# Nanobody design against a Pasteurellaceae tetratricopeptide repeat protein

Target, a tetratricopeptide repeat protein from Pasteurellaceae: MLELLFLLLPIAAAYGWYMGHRSAKKDQDDISNKLSRDYVAGVNFLLSNQTDKAVDLFLDMLQKQEVENEIESNSQFEAELTLGNLFRSRGEVDRALRIHQALDRSPHYSFEQKLLAKQQLAKDFMTIGFYDRAENLYIMLVDEPDFAENALQQLLVIYQKRKNGRMQLI

Starting nanobody, numbered sequentially: EVKLVESGGGLVQPGGSLRLSCAASGSISSFALMGWYRQTPGKQRDLVADIRFYGFANYGDSVKGRFTISRDNTKNTVYLQMNSLKPEDTAVYYCYGVLLFSDDYWGQGTQVTVSS

Modelled complex:
């Protein structure tokens, strides 16, 4: 419980800093303000262990923002990435795979955002035992400084599973 | 196996409209996204629009506000409504889909020509 709160402290600090900047821009970025509020509401549901409400809010937020088409792409990416992670944690790995793969394939996101999507996609494959696909992704991630340590740890996990037994095919 | 079949292309005058359809012949329950790319001779394929399984759509900058993508999950079909067409929209339009555990799937393409 306390460890989860400490993992969320950087998010809360970034939100506080963002809200301070938003006050200076309030009159000019109404759609960005709405999207930021919806994202923060989703995180608050997670902190309250209301995962189903968080999923519903992120889905609603993403569906509404398509229509308005004046959206900060970083907030959309974060909401969609988080939605995929929540689906995985609920055992809905098929939905998680679809979301994370779409993020990885989208031409609208930065190289660094695509690396985040690849990391989550690899984690999805690990979860369902598709170790060959997970390995291919982690090999790409090893070459990136911010992702290399986790990728190497996961490659060692995959190697141990192959050494101690057969790969599970699904 | 999955096949993507486009329909609805043709010749239209500037300012006109067309509706493209892309029907999948297999199960699409696993698709991460479906959408449309277009290609003019000598150029790479450009994203026109795509749509996620839960309805979220993205558009290329040159078509925002003029084109609308939609998805009918019961028919495994994606539609592209193209309004206010311009001569620069002339291209071969390809349906594509990203299927889990597979490479991308592409249709054969349908020609759209916008000319007086």
């Amino acid at each position: 419980m306390l460890e989860l709160l400490f993992l969320l402290l950087p998010i809360a600090a970034a939100y506080g800093w963002y809200m301070g900047h938003r006050s200076a821009k309030k009159d000019q970025d109404d759609i960005s303000n709405k999207l930021s509020r919806d994202y923060v509401a989703g995180v608050n549901f997670l902190l309250s262990n209301q995962t189903d409400k968080a999923v519903d809010l992120f889905l609603d937020m993403l569906q509404k923002q398509e229509v308005e088409n004046e959206i900060e792409s970083n907030s959309q990416f974060e909401a969609e990435l988080t939605l995929g992670n929540l689906f995985r944690s609920r055992g809905e790995v098929d939905r998680a795979l679809r979301i994370h793969q779409a993020l990885d394939r989208s031409p609208h996101y930065s190289f660094e955002q695509k690396l985040l999507a690849k990391q989550q996609l690899a984690k999805d494959f690990m979860t369902i035992g598709f170790y060959d696909r997970a390995e291919n992704l982690y090999i790409m991630l090893v070459d990136e400084p911010d992702f290399a340590e986790n990728a190497l740890q996961q490659l060692l996990v995959i190697y141990q599973k192959r050494k101690n037994g057969r790969m599970q095919l699904i | 196996e999955v096949k993507l079949v486009e329909s609805g292309g043709g010749l239209v005058q500037p300012g006109g409209s067309l509706r493209l359809s892309c029907a999948a012949s297999g199960s699409i329950s696993s698709f991460a996204l479906m959408g449309w790319y277009r290609q003019t001779p000598g150029k790479q394929r450009d994203l026109v629009a795509d749509i996620r399984f839960y309805g979220f759509a993205n558009y290329g900058d040159s078509v925002k506000g003029r084109f609308t993508i939609s998805r009918d999950n019961t028919k495994n079909t994606v539609y592209l409504q193209m309004n206010s067409l311009k001569p620069e929209d002339t291209a071969v339009y390809y349906c594509y889909g990203v299927l889990l555990f597979s490479d991308d799937y592409w249709g054969q393409g349908t020609q759209v020509t916008v000319s007086s």

All structures and binding effects here are computed predictions, not laboratory measurements.

## The CDR loops and the target's helices

Trial 1. The binder's Ser30 grazes target Arg98, Leu100 rests on target Leu97 and Arg98, and Asp104 forms a salt bridge with target Arg105. What follows from Ser30 to Arg, Leu100 to Phe and Asp104 to Gln?

Prediction: Affinity decreases sharply, and no reliable pose emerges. Adding positive charge and removing negative charge probably suits this arginine-rich surface poorly, though the edits cannot be separated.

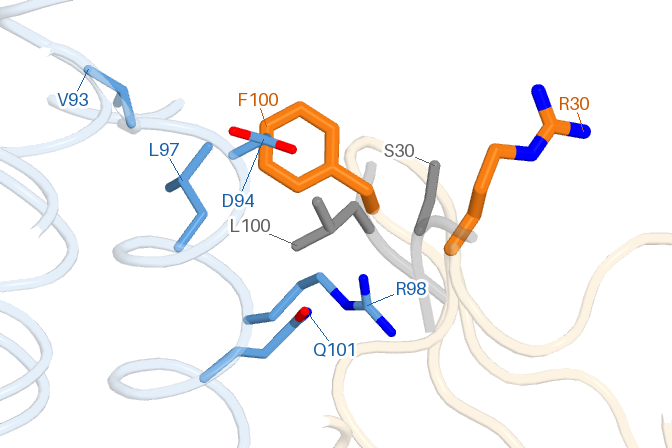
Leu100 to Phe and Ser30 to Arg near target Leu97 and Arg98, with old side chains gray, new ones orange and target residues blue. The close-ups each come from a single predicted structure, whose polar contacts are dashed; only those that persist from model to model count as bonds in the text.

Trial 2. Binder Tyr54 contacts target Leu59, Leu62 and Ile99 and hydrogen-bonds to Gln63 and Glu80, while binder Phe56 lies against target Leu62, Gln76 and Glu80. How do Tyr54 to Trp and Phe56 to Asn fare?

Prediction: The pair is predicted to be very harmful, leaving the placement uncertain. Tryptophan may crowd the site, or asparagine may cover it poorly.

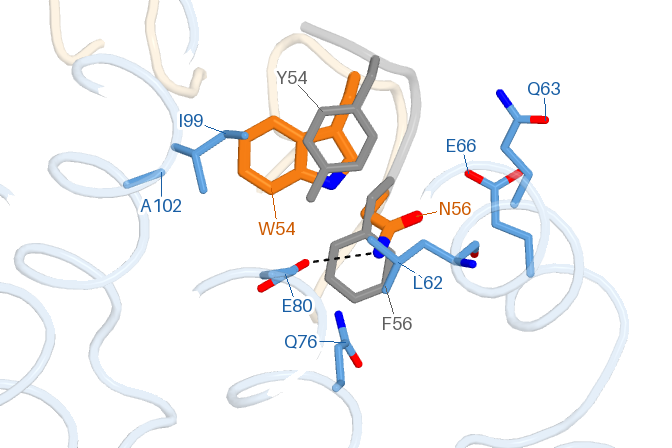
Tyr54 to Trp and Phe56 to Asn near target Leu62, Glu80 and Ile99.

Trial 3. Binder Arg52 pairs with target Glu80 and touches Ala102. Binder Phe101 sits among target Leu97, Phe125, Phe130 and Arg133. What about Arg52 to Leu with Phe101 to Thr?

Prediction: Predicted affinity falls steeply, with no dependable pose. Losing the salt bridge, the aromatic ring or both could be responsible.

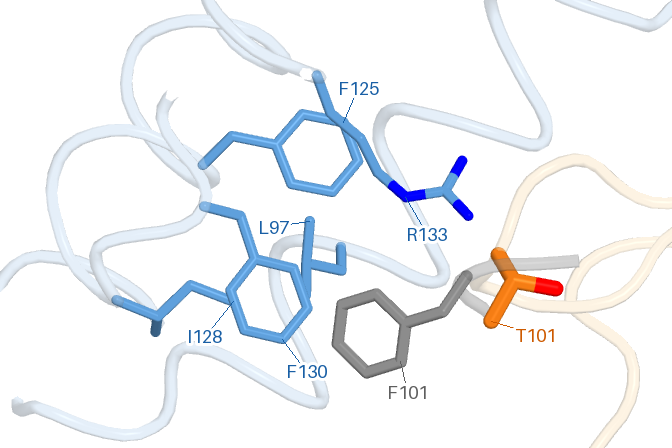
Phe101 to Thr near target Leu97, Phe125, Phe130 and Arg133.

Trial 4. Binder Val98 leans on target Gln101 and Arg105. What does Val98 to Gln do?

Prediction: The edit is predicted to be harmless, but is not kept. Glutamine retains both contacts and hydrogen-bonds to target Gln101. Gains and losses elsewhere, including binder Tyr54's lost bond to target Gln63, may cancel out.

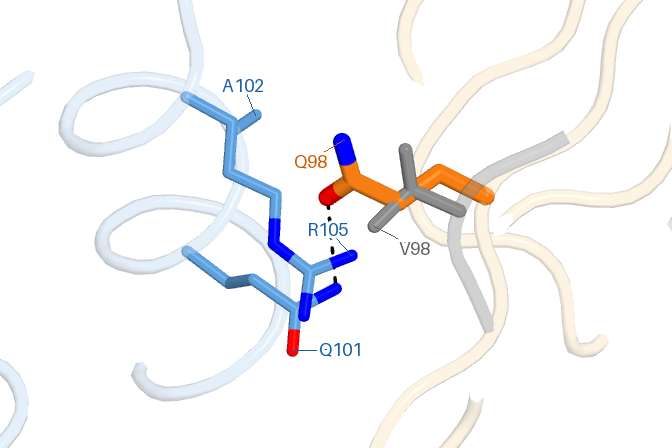
Val98 to Gln beside target Gln101 and Arg105.

Trial 5. Binder Gly55 has no steady contact with the target. What happens with Gly55 to Ile?

Prediction: A large decrease in predicted affinity follows, and no clear pose remains. Contacts do not explain this; the loop may need glycine's small size or backbone freedom.

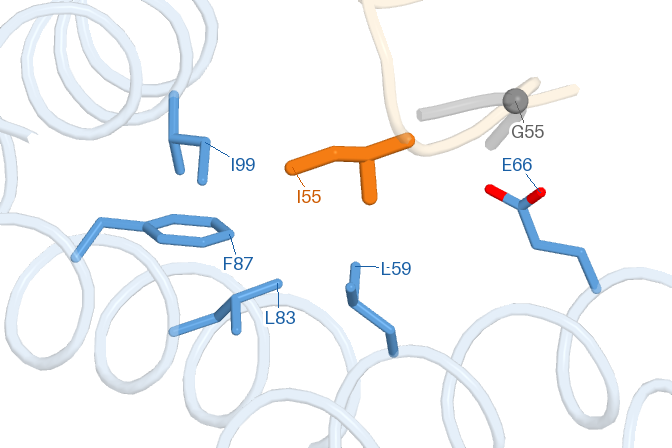
Gly55 to Ile near target Leu59, Leu83 and Phe87.

## The target's Pro107 loop and the CDR3 face

Trial 6. Binder Asp50 also lacks a steady target contact. How does Asp50 to Leu fare?

Prediction: Predicted affinity increases, making this the best design so far. Leucine settles against target Ser106 and Pro107, and binder Arg52 gains a hydrogen bond to target Tyr109. A nonpolar side chain probably suits the proline ring better than a charge that is costly to bury.

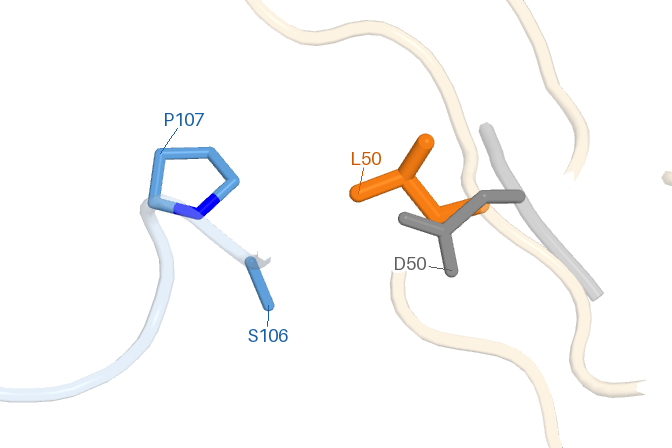
Asp50 to Leu beside target Ser106 and Pro107.

Trial 7. With Leu50 carried forward, binder Phe101 still touches target Leu97, Phe125, Phe130 and Arg133, and binder Asp104 pairs with target Arg105. What comes of Phe101 to Leu and Asp104 to Tyr?

Prediction: Together they are predicted to be harmful. Leucine keeps both target phenylalanines and the backbone bond to Arg133 but loses Leu97, while tyrosine only brushes target Arg105. Either reduced packing or the missing salt bridge could matter.

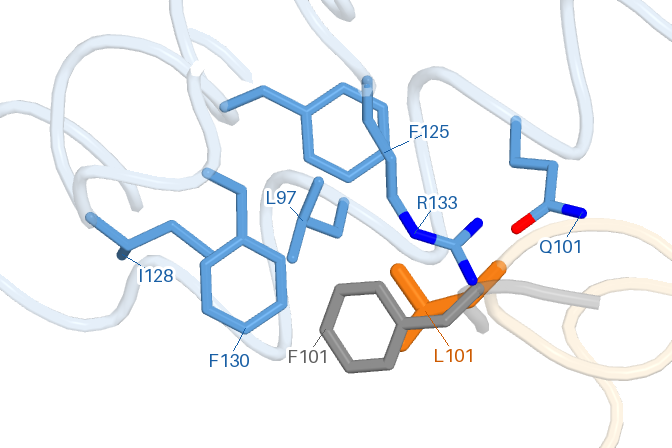
Phe101 to Leu near target Leu97, Phe125 and Phe130.

Trial 8. Binder Arg52 reaches target Glu80, Ala102 and Tyr109, and binder Phe101 occupies the patch around target Leu97. What of Arg52 to Trp with Phe101 to Arg?

Prediction: Predicted affinity drops far, without a credible pose. Tryptophan cannot replace the salt bridge, and the new arginine may be repelled by target Arg133.

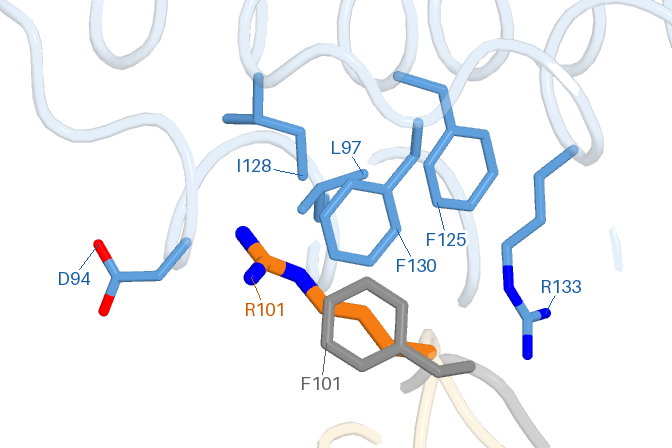
Phe101 to Arg, with the variant laid onto the earlier pose, near target Leu97, Phe125 and Arg133.

Trial 9. Binder Leu33 touches target Ala102 and Arg105, binder Phe53 covers target Arg95, Arg98 and Ile99, and binder Phe101 remains beside target Leu97. How do Leu33 to Phe, Phe53 to Leu and Phe101 to Asp fare?

Prediction: The combination is predicted to be severely harmful, and the pose becomes unreliable. Aspartate in a largely nonpolar patch is one plausible cause.

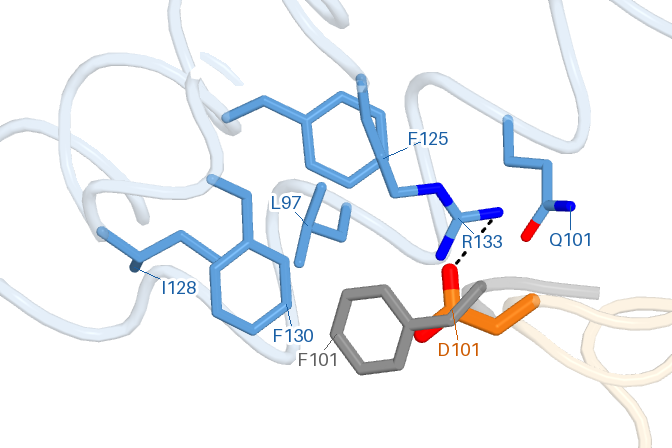
Phe101 to Asp near target Leu97, Phe125 and Arg133.

Trial 10. Binder Val98 meets target Gln101 and Arg105, and binder Leu100 meets target Leu97, Arg98 and Gln101. What follows from Val98 to Trp and Leu100 to Tyr?

Prediction: Modelled affinity decreases greatly, with no settled placement. There may be too little room for these rings against the helix.

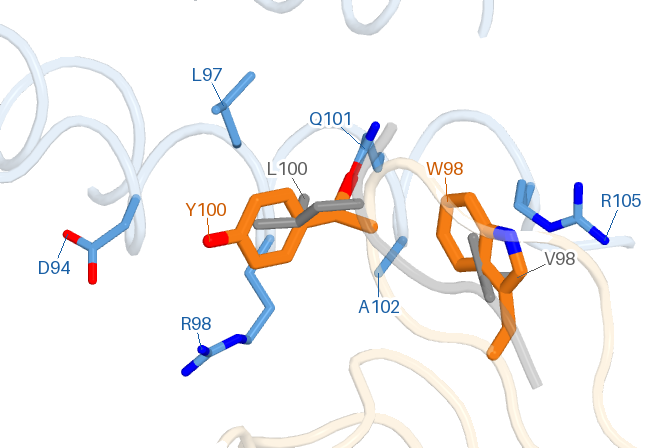
Leu100 to Tyr and Val98 to Trp along target Leu97, Arg98, Gln101 and Arg105.

## Around target Glu80 and His108

Trial 11. Binder Arg52 bridges to target Glu80 and contacts Ala102 and Tyr109. What does Arg52 to Val do alone?

Prediction: It is predicted to be very harmful, and no trustworthy pose is found. Valine offers no hydrogen-bond donor in its side chain, suggesting that target Glu80 needs a polar partner here.

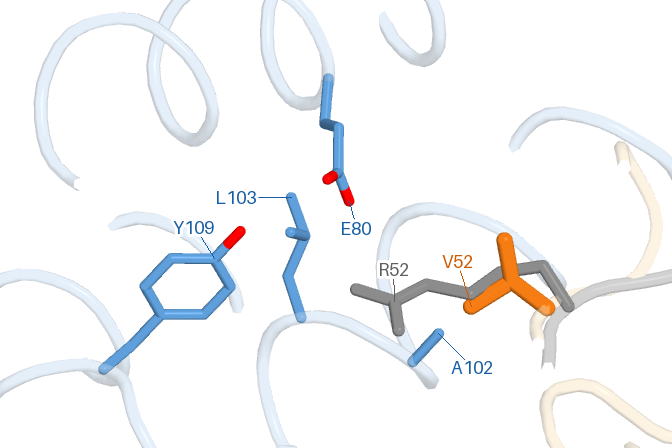
Arg52 to Val near target Glu80, Ala102 and Tyr109.

Trial 12. Binder Arg52 again starts paired with target Glu80, and binder Val98 against target Gln101 and Arg105. What about Arg52 to Asn with Val98 to Leu?

Prediction: The pair is predicted to be helpful, and both edits enter the best design so far. Asparagine hydrogen-bonds to target Glu80, and leucine keeps valine's partners. Binder Ser30 and Tyr54 gain bonds to target Arg98 and Arg95, respectively, while some CDR1 contacts disappear. A neutral donor seems sufficient at position 52, though neither edit can take sole credit.

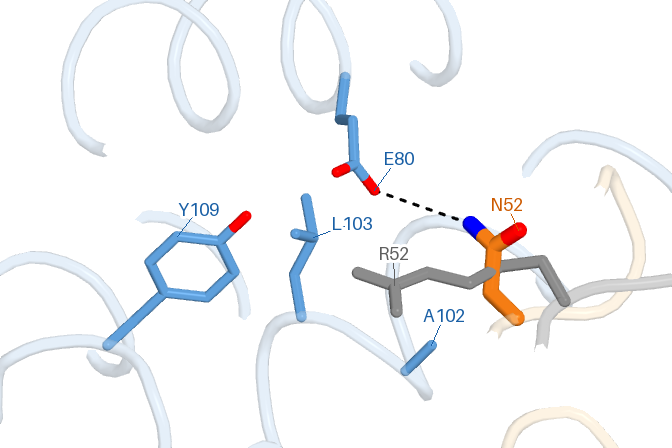
Arg52 to Asn near target Glu80 and Tyr109.

Trial 13. Binder Asn58 touches target His108 and bonds to Tyr109, and binder Tyr59 skims target His108. Binder Phe101 contacts target Leu97, Phe125 and Arg133. How do Asn58 to His, Tyr59 to His and Phe101 to Tyr fare?

Prediction: Predicted affinity rises, and all are carried into the best design so far. Binder His58 rests on target His108, while His59 has no steady partner. Binder Tyr101 keeps target Leu97 and backbone bonds to Gln101 and Arg133, and binder Ser102 gains a backbone bond to target Gln101. With other contacts lost, the gain has no obvious explanation.

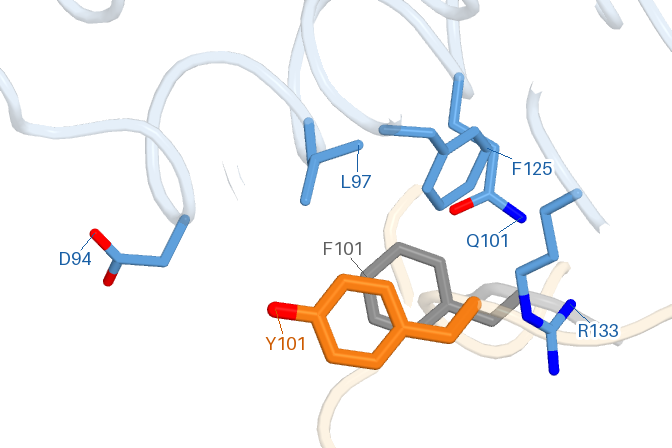
Phe101 to Tyr near target Leu97, Gln101 and Arg133.

## The CDR2 rings and their neighbours

Trial 14. Binder Leu50 touches target Pro107, binder Tyr54 lies on target Arg95, Arg98 and Ile99, and binder Asp104 pairs with target Arg105. What comes of Leu50 to Met, Tyr54 to Phe and Asp104 to Pro?

Prediction: Predicted affinity decreases substantially. Methionine keeps target Pro107, and phenylalanine leaves target Arg98 while gaining Leu59 and Phe87. Proline forfeits the salt bridge and may distort CDR3, which could explain binder Ser102 losing its bond to target Gln101.

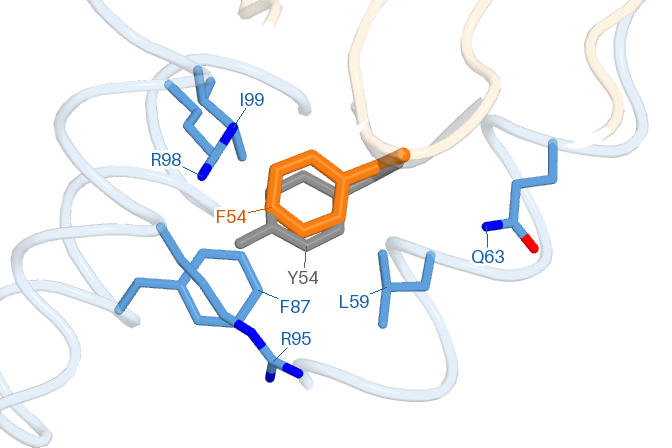
Tyr54 to Phe among target Leu59, Phe87, Arg95 and Ile99.

Trial 15. Binder Tyr54 covers target Arg95, Arg98 and Ile99; binder Phe56 meets target Leu59, Leu62, Glu80 and Leu83; binder Leu100 touches target Leu97 and Arg98. What of Tyr54 to Glu, Phe56 to Leu and Leu100 to Arg?

Prediction: The set is predicted to be highly harmful, and the nanobody docks differently. Glutamate now meets target Ser75, leucine target Asn33 to Leu35, and arginine target Glu78. Losing so much nonpolar packing probably undermines the earlier pose.

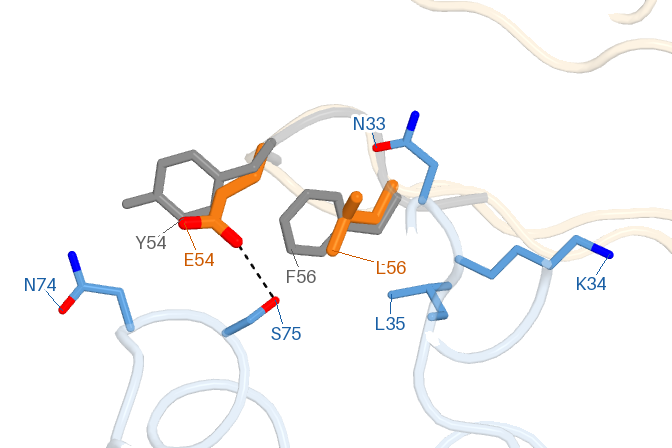
Phe56 to Leu and Tyr54 to Glu, with the old binder laid onto the new pose, near target Asn33, Lys34, Leu35 and Ser75.

Trial 16. Binder Ala57 makes a backbone bond to target Gln76, and binder Leu100 rests on target Leu97 and Arg98. What happens with Ala57 to Asn and Leu100 to Gln?

Prediction: Predicted affinity is essentially unchanged, and the edits are not adopted. Asparagine adds a backbone bond to target Gln65. Glutamine gives up target Leu97 but hydrogen-bonds to Arg98 and the Asp94 backbone, perhaps an even trade.

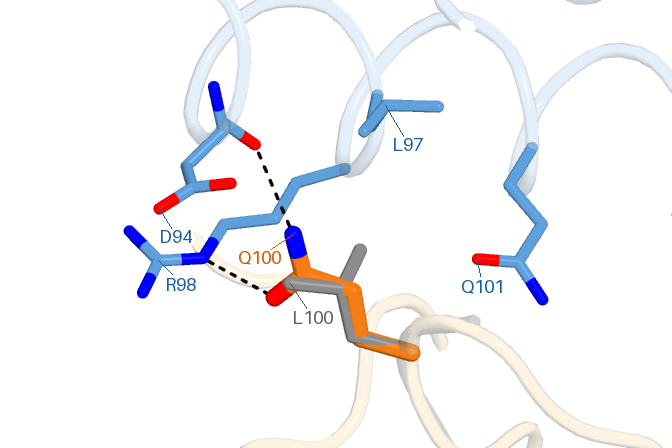
Leu100 to Gln near target Asp94, Leu97 and Arg98.

Trial 17. Binder Phe53 lies on target Arg98, binder Phe56 on the leucines around target Glu80, and binder His58 on target His108. How do Phe53 to Leu, Phe56 to Lys and His58 to Glu fare?

Prediction: Predicted affinity plunges, and no convincing pose survives. Each edit removes a ring, and lysine probably fits poorly among the leucines despite the nearby glutamate.

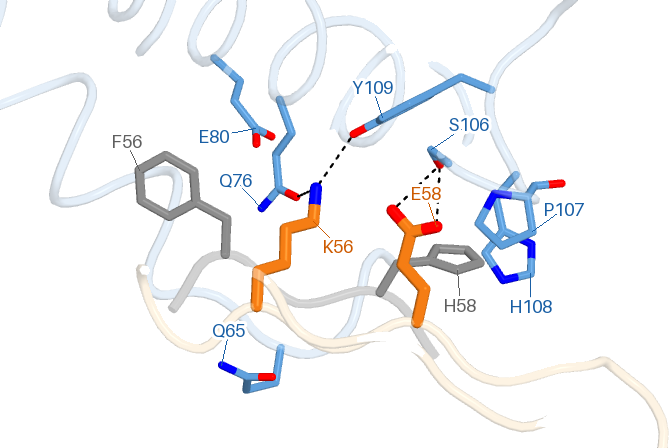
Phe56 to Lys and His58 to Glu near target Glu80 and His108.

Trial 18. Binder Phe56 and His58 keep those same partners, and the backbone of binder Ser102 bonds to target Gln101. What follows from Phe56 to Ser, His58 to Gln and Ser102 to Met?

Prediction: The combination is predicted to be harmful. Serine bonds to target Gln76 and Glu80, glutamine to target Ser106 and Tyr109, and methionine reaches target Leu121, Phe125 and Leu137. These additions may not repay the packing lost on target Leu59 and Leu83.

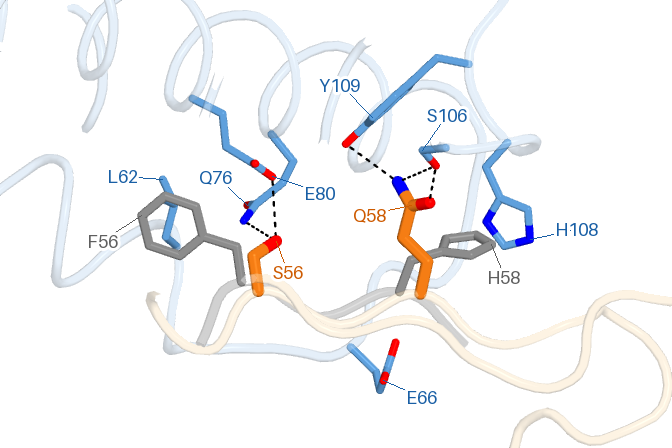
Phe56 to Ser and His58 to Gln near target Gln76, Glu80, Ser106 and Tyr109.

## The whole interface

The best design overall comes from trial 13, with a confidently modelled interface and predicted affinity far above the start. It carries Asp50 to Leu, Arg52 to Asn, Asn58 to His, Tyr59 to His, Val98 to Leu and Phe101 to Tyr.

Final nanobody: EVKLVESGGGLVQPGGSLRLSCAASGSISSFALMGWYRQTPGKQRDLVALINFYGFAHHGDSVKGRFTISRDNTKNTVYLQMNSLKPEDTAVYYCYGLLLYSDDYWGQGTQVTVSS

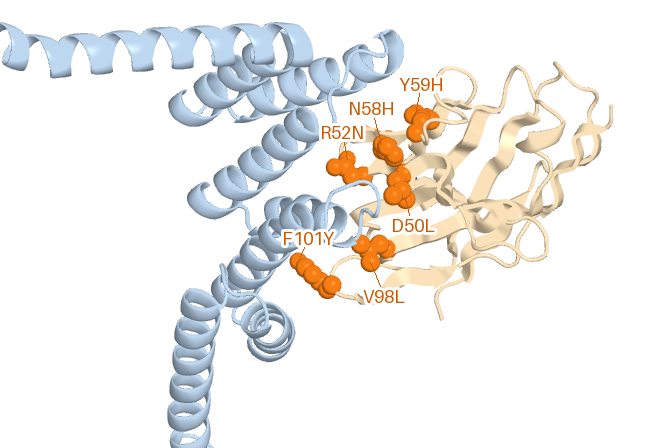
The final complex, with the target pale blue, the binder pale orange and side chains changed from the start as orange spheres.

In CDR2, the predictions favor leucine at binder position 50 against target Pro107, a hydrogen-bond donor at 52 for target Glu80, and glycine at 55. They also favor keeping Phe53 and Tyr54 over target Arg98, and Phe56 against target Leu59, Leu62 and Leu83.

In CDR3, they favor medium-sized side chains at 98 and 100, an aromatic ring at 101 beside target Leu97, backbone bonds to target Gln101, and Asp104 opposite target Arg105.

They argue against a nonpolar residue at 52, large rings at 98 and 100, and charges in place of the interface aromatics. Most of these preferences rest on combined edits, so the single-edit evidence at 50, 52 and 55 is the firmest.